The target was a DUF6506 family protein from Oscillospiraceae.

Target sequence: MAKTCTWAFIFRSDGAHPDVDYTEMMHCGNRFLIYGTNTVEEGCEVAKRIVEEENCILIELCGGYGPDGAQKIIDAIGGKIPVGYVTYPESEIPKLSILQD

Starting minibinder sequence: GLRSEAFEIEIRAREKGFSRRARRFLLLIAEALGAFLRRMDRLGAPDAESRELARKQAFRILDRHPDLFGRVDIEIERLN

Predicted starting complex, target first:
Amino acid sequence: MAKTCTWAFIFRSDGAHPDVDYTEMMHCGNRFLIYGTNTVEEGCEVAKRIVEEENCILIELCGGYGPDGAQKIIDAIGGKIPVGYVTYPESEIPKLSILQD
Amino acid sequence: GLRSEAFEIEIRAREKGFSRRARRFLLLIAEALGAFLRRMDRLGAPDAESRELARKQAFRILDRHPDLFGRVDIEIERLN
């Protein structure tokens, strides 16, 4: 039986709930999980569960986490797997401000 | 050949009037799809199938949000 690599994307958005803002894609022997959460703390809870129970081997985070938020995820999982987050070139950051309230 | 990591994920409102919060949510979905597509591209997965799966699965999340349901188009292009 071929091994399945499980990895995930976790994002934080006001009003997101991981029990419903969730989907799973299975493609080419890879299982990709997407979770939305309302808070970084909920993201930590999801991260712990998927590492411990789903054999997740990599987590990527939305850009809103930044280095401080990513460190919280890393700490929550005991540093067991790599954690990354989306970044943008500095020249692009002003363009994102049109999405801010 | 060298694989491009460049994908363009365009999420369009079918009408104007999305709040900034809704637009941020759509950006986060685009970021998630980009992460998936970059991973599939590195693994050599069939590009058209990867893009169609990503598009379909995004709608499974978006359909949960009444303020977005039926109001969004998603196009994904490989920028090669």

Every structure here was computed, and every gain or loss in binding is a prediction rather than a measurement.

The first design carried Q57→L, in the binder's third helix, where glutamine hydrogen-bonded to the target's T23 and lay against M25. It ranked lower than the starting sequence, which remained the working design. Leucine touched the target's T23, M25 and I34 but made no hydrogen bond, suggesting that extra hydrophobic contact was a poor trade for a polar one.

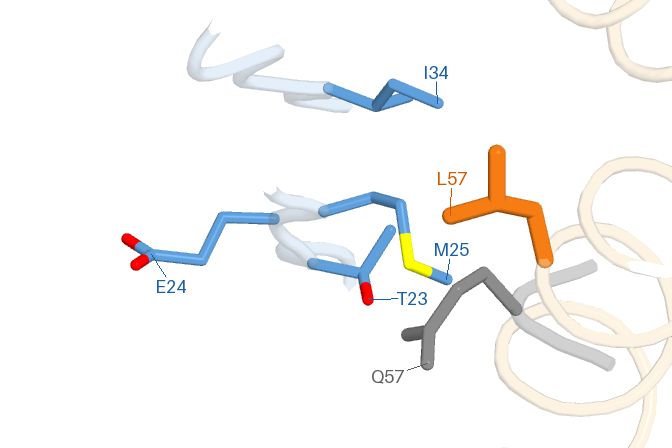
Q57→L beside the target's T23, E24, M25 and I34, with the old side chain in gray, the new one in orange and target residues in blue. The close-ups each come from a single predicted structure, whose polar contacts are dashed; the text counts only contacts that most of the models share.

L28→G removed a second-helix side chain that rested on the target's F11, S13 and C62. The mutation was predicted to be advantageous, and this became the working design. Glycine only grazed the target's F9 and F11, but the binder's R21 and F25 gained contacts with the target loop at D14 and A16. Leucine may have been too bulky to let the helix settle.

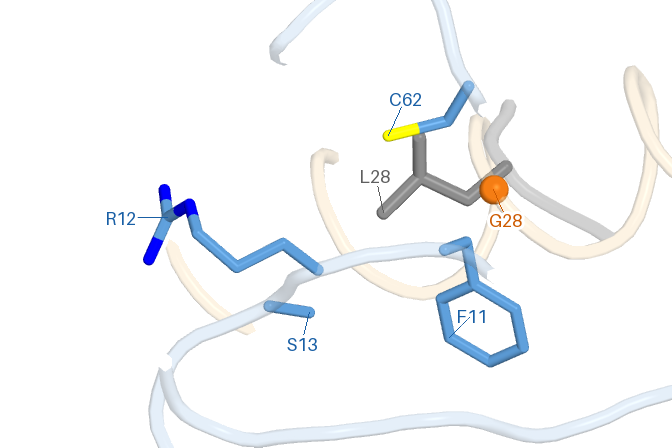
L28→G near the target's F11, R12, S13 and C62.

F25→W enlarged a nearby ring that touched the target's F11, S13, A16 and D21. This design ranked lower. Tryptophan kept those partners and added a hydrogen bond to the backbone of the target's D14, so the contacts alone did not explain the drop.

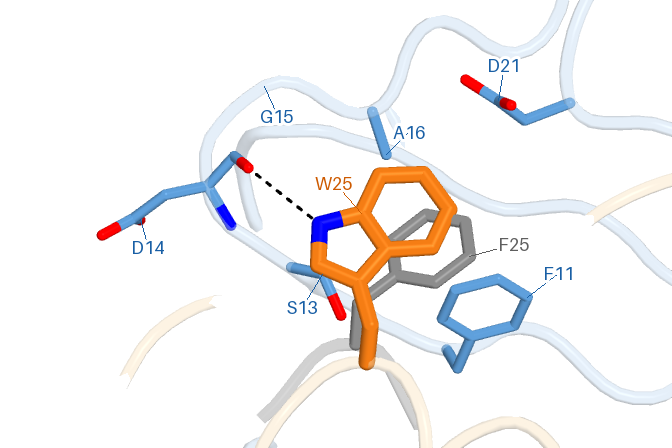
F25→W with the target's F11, S13 to A16, and D21.

G28→P/L53→N changed both the glycine that skimmed the target's F9 and F11 and a third-helix leucine lying on its M25 and H27. The pair ranked far higher and became the working design. Proline sat against the target's F11 and C62, while asparagine had no lasting contact. The binder also shifted, bringing F7 of its first helix onto the target's Y88, E92 and L96. Proline's compact ring may have filled the space without crowding it, but neither mutation was tried alone, so the credit could not be assigned.

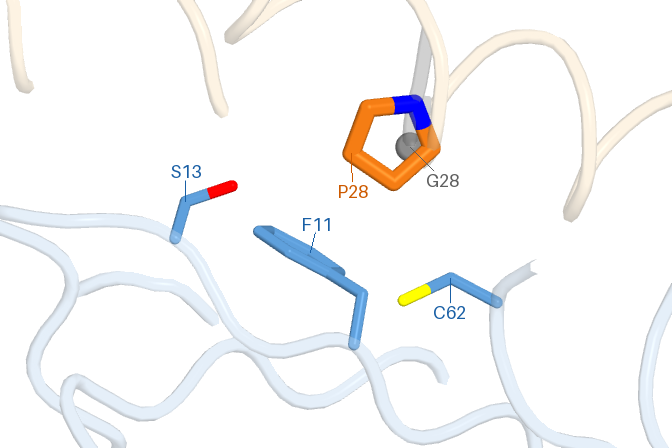
G28→P beside the target's F11, S13 and C62.

E31→Q/F36→Y altered two residues in the second helix. The glutamate hydrogen-bonded to the target's Y88 and G63 backbone and touched V86, while the phenylalanine nestled among the target's A8, F9, M25, F32, L33 and I34. Together the mutations were predicted to be highly damaging. Glutamine preserved both hydrogen bonds, but tyrosine retained only M25 and F32 as partners. That pointed toward position 36, although this design could not separate the two effects.

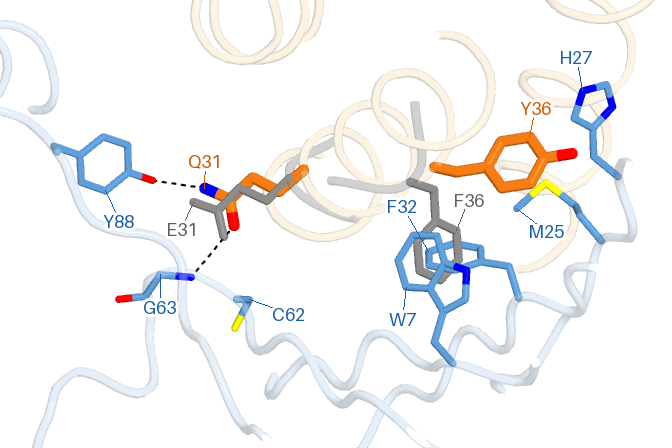
E31→Q/F36→Y among the target's W7, M25, H27, F32, G63 and Y88.

F25→W was then applied to the new working design, where phenylalanine touched the target's F11, S13 and A16. It ranked far lower. Tryptophan reached the target's G15 and D21 and again bonded to the D14 backbone, but the binder's E10 and I11 lost their contacts with the target's Q100 and L99. The larger ring may have disturbed how the rest of the binder sat.

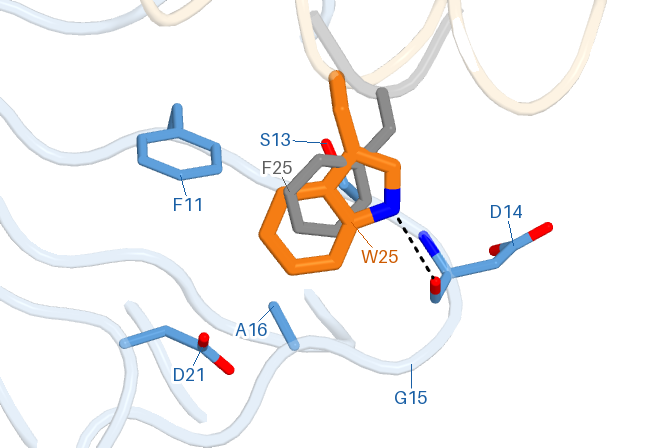
F25→W against the target's F11 and the stretch from S13 to A16.

F36→Y alone added just a hydroxyl to the ring seated among the target's F9, M25, F32, I34 and their neighbors. The predicted damage was large. Tyrosine hydrogen-bonded to the target's H27 but lost A8, F9, L33 and I34, and the binder moved, taking its F7 away from the target's Y88, E92 and L96. Burying a hydroxyl among hydrophobic side chains is costly, which probably kept the ring out of its old seat.

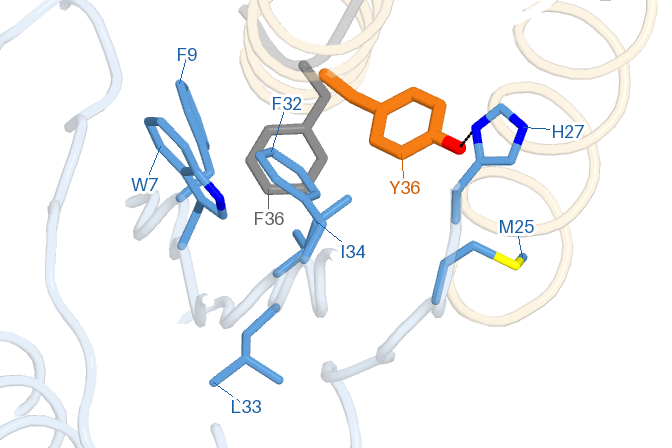
F36→Y with the target's F9, M25, H27, F32, L33 and I34.

Q57→L came next, replacing a glutamine that now touched the target's M25 and hydrogen-bonded to T23 through its own backbone. The design ranked far below the working design. Leucine lay on the target's M25 and I34, the T23 bond disappeared, and the binder shifted and lost its F7 contacts. Since leucine has the same backbone atoms, the missing bond suggested that the side chain influenced where the helix sat.

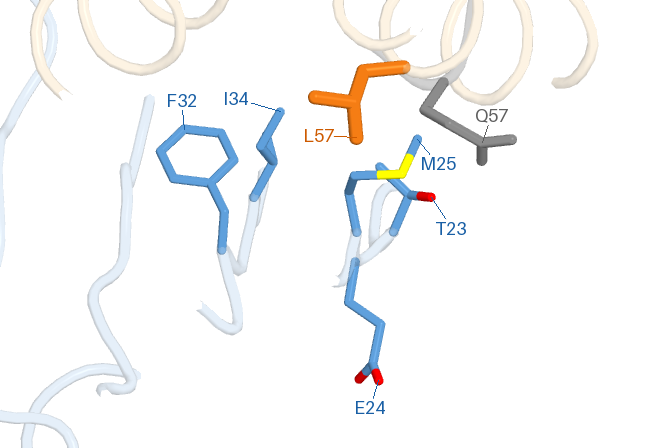
Q57→L near the target's T23, M25, F32 and I34.

E31→Q/Q57→L combined that mutation, beside the target's T23 and M25, with neutralizing the glutamate bonded to its G63 and Y88. This design ranked lower, though by less than Q57→L alone. The binder's Q31 kept both bonds and its L57 touched the target's M25, F32 and I34, but the binder again moved and its F7 came away. Glutamine at 31 may have softened the loss, for reasons the contacts left unclear.

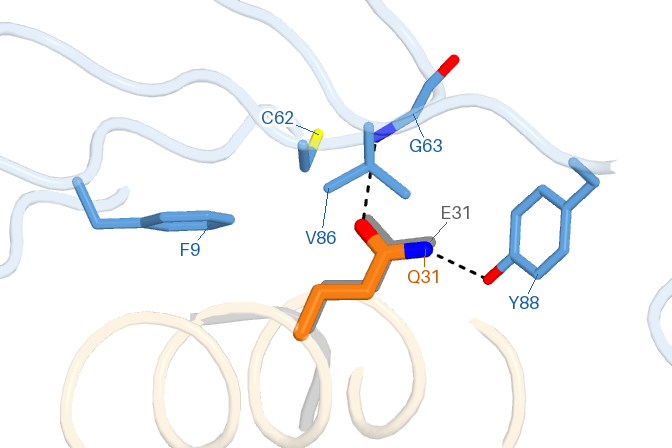
E31→Q beside the target's F9, G63, V86 and Y88.

F25→W/Q57→L replaced the ring on the target's F11, S13 and A16 along with the glutamine at its T23 and M25. The combination was predicted to be very damaging, as each mutation had been separately. Tryptophan bonded to the target's D14 backbone, leucine lacked the T23 bond, and the binder's first helix lost contacts with the target's L99 and Q100.

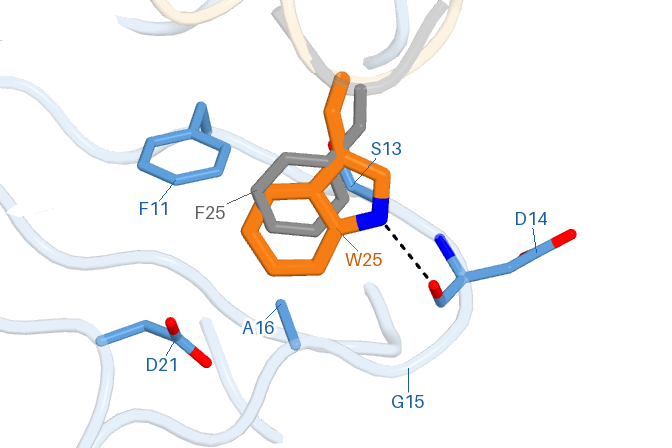
F25→W with the target's F11, S13, D14, A16 and D21.

F25→W/F36→Y enlarged two binder rings, one by the target's F11 and S13 and the other by its F9, F32 and I34. The result ranked far lower. Tryptophan once more found the target's D14 backbone, and tyrosine held only M25 and F32. A new salt bridge from the binder's R38 to the target's E60 apparently could not compensate.

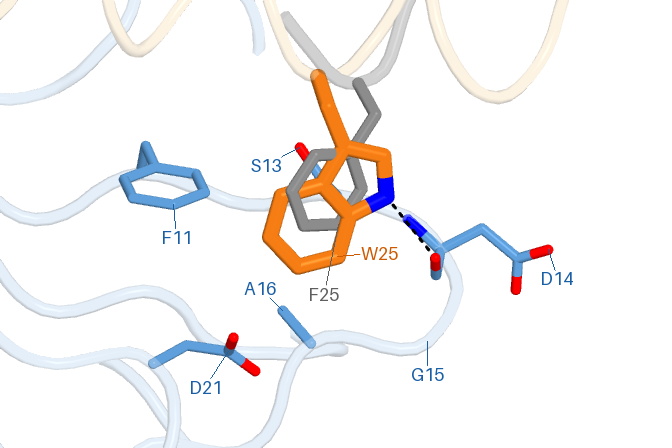
F25→W near the target's F11, D14, G15, A16 and D21.

D47→E lengthened an acidic residue in the loop between the binder's second and third helices, where it had no persistent target contact. Even so modest a mutation was predicted to be highly damaging. Glutamate made no stable contact either, yet the binder shifted and its F7 left the target. Local contacts offered no explanation, though aspartate often stabilizes turns and helix starts in ways glutamate does not.

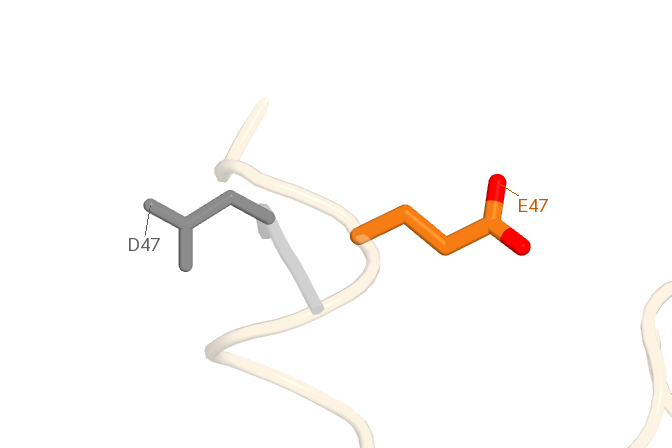
D47→E, with no target residue close enough to be drawn.

L43→S shortened a residue at the end of the second helix that leaned on the target's C28, N30 and F32. This design ranked much lower. Serine held none of those contacts, and the binder's distant E10, R14 and R23 lost hydrogen bonds to the target's C-terminal end. Leucine's hydrophobic bulk probably anchored this edge of the interface.

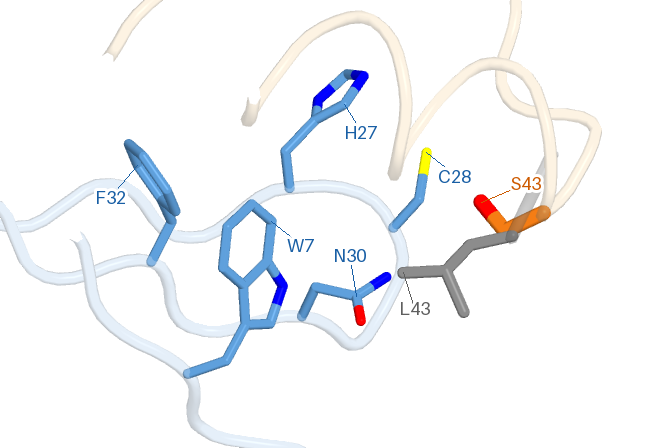
L43→S beside the target's H27, C28, N30 and F32.

Q57→F put an aromatic ring in place of the glutamine by the target's T23 and M25. The prediction was strongly damaging. Phenylalanine touched the target's T23, M25 and I34 without a hydrogen bond, and first-helix contacts with the target's L99 and Q100 were lost. As with leucine, a more hydrophobic side chain seemed to disturb the wider fit.

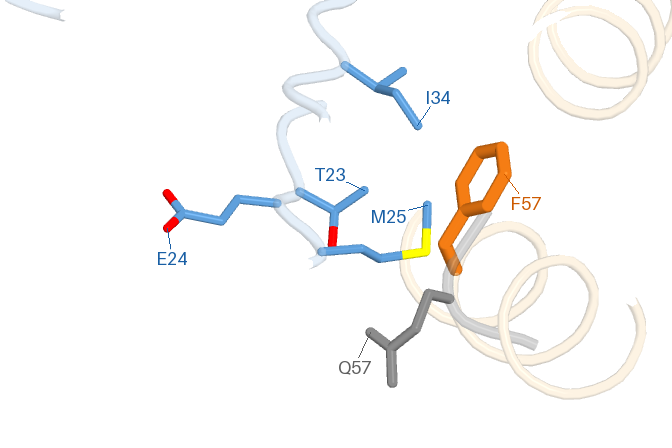
Q57→F with the target's T23, E24, M25 and I34.

E31→Q/I61→L changed the glutamate bonded to the target's G63 and Y88, and a third-helix isoleucine touching its F11, D21, T23 and I34. The pair ranked lower. Glutamine kept its bonds, while leucine exchanged the target's F11 and D21 for Y22, and the binder shifted at the expense of its F7 contacts. Isoleucine's branching may have fitted better, but neither mutation was isolated.

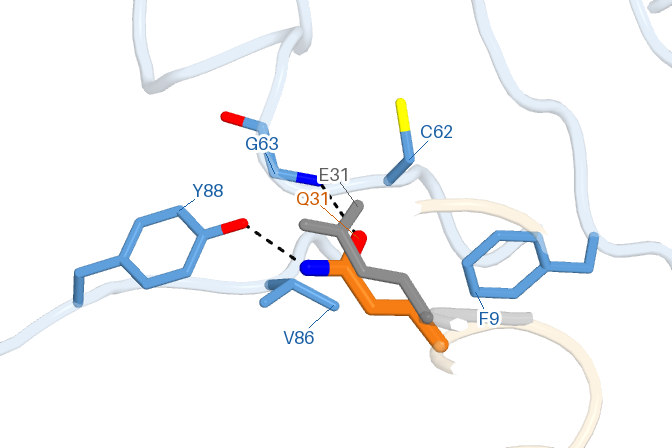
E31→Q among the target's F9, C62, G63, V86 and Y88.

Q57→Y placed a hydroxyl-bearing ring where glutamine met the target's T23 and M25. It ranked far lower. Tyrosine touched both without restoring the hydrogen bond, and the binder's first helix lost contacts with the target's L96, L99 and Q100. A polar tip was apparently no substitute for glutamine's slim, flexible shape.

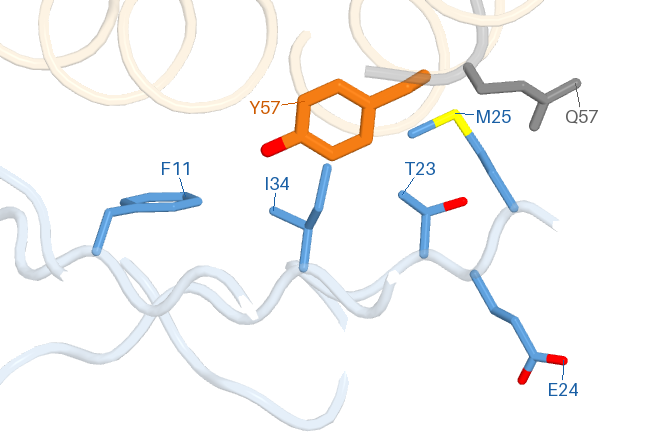
Q57→Y near the target's F11, T23, M25 and I34.

R23→L/E31→L made two charged second-helix residues hydrophobic. The arginine hydrogen-bonded to the target's backbone at L99 and D101, and the glutamate to its G63 backbone and Y88. The pair was predicted to be severely damaging, and the binder could not be placed reliably on the target. Leucine side chains cannot form these bonds, a plausible cause, though the blame could lie with either position or both.

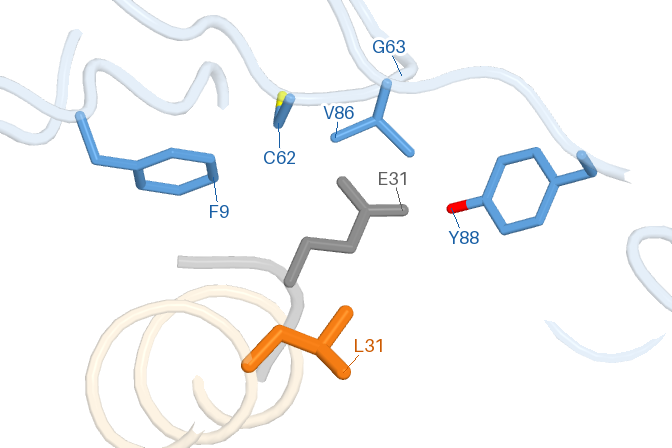
E31→L with the target's F9, G63, V86 and Y88.

R14→Q/A32→V replaced a first-helix arginine bonded to the target's backbone at I98, L99 and D101, and a second-helix alanine tucked against its F9 and I34. This design ranked lower. Glutamine merely brushed the target's I98, while valine touched F9, F11 and C62 but no longer I34. Either the lost reach of arginine or crowding by valine could have been responsible.

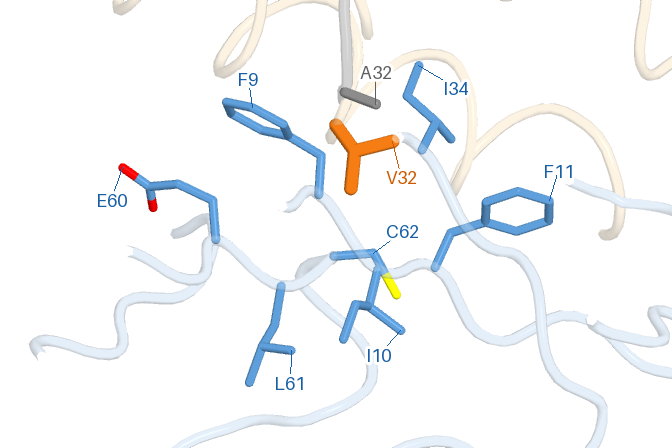
A32→V among the target's F9, F11, I34, E60 and C62.

The best design overall was therefore the one made by G28→P/L53→N. It differed from the start by L28→P/L53→N, ranked far higher, and had a confidently predicted interface.

Final sequence: GLRSEAFEIEIRAREKGFSRRARRFLLPIAEALGAFLRRMDRLGAPDAESRENARKQAFRILDRHPDLFGRVDIEIERLN

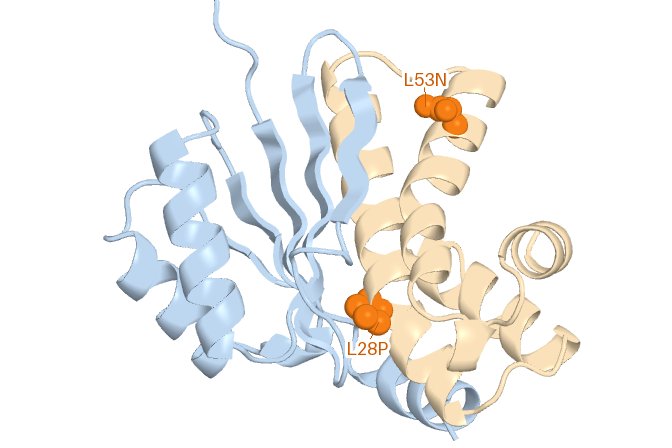
The final complex, with the target in pale blue, the binder in pale orange and the side chains that differ from the start as orange spheres.

Against this target, the predictions favor a second helix fitted closely to the hydrophobic strand surface around the target's F9, F11, M25, F32 and I34. On the binder, that means phenylalanine at 25 and 36, a compact residue at 28 and leucine at 43. The best design paired proline at 28 with asparagine at 53. Alanine at 32 and isoleucine at 61 also look worth keeping, though they were only changed in pairs.

Around that core, the predictions favor glutamine at binder position 57 and aspartate at 47. With less direct evidence, they support a hydrogen-bonding residue at 31, facing the target's G63 and Y88, and arginines at 14 and 23 to reach its C-terminal backbone. The binder's F7 should stay on the target's Y88, E92 and L96, contacts that many lower-ranked designs lost. The substitutions to avoid are tryptophan at 25, tyrosine at 36, serine at 43, and leucine or aromatic rings at 57. Several of these added a local contact while the modelled fit elsewhere deteriorated.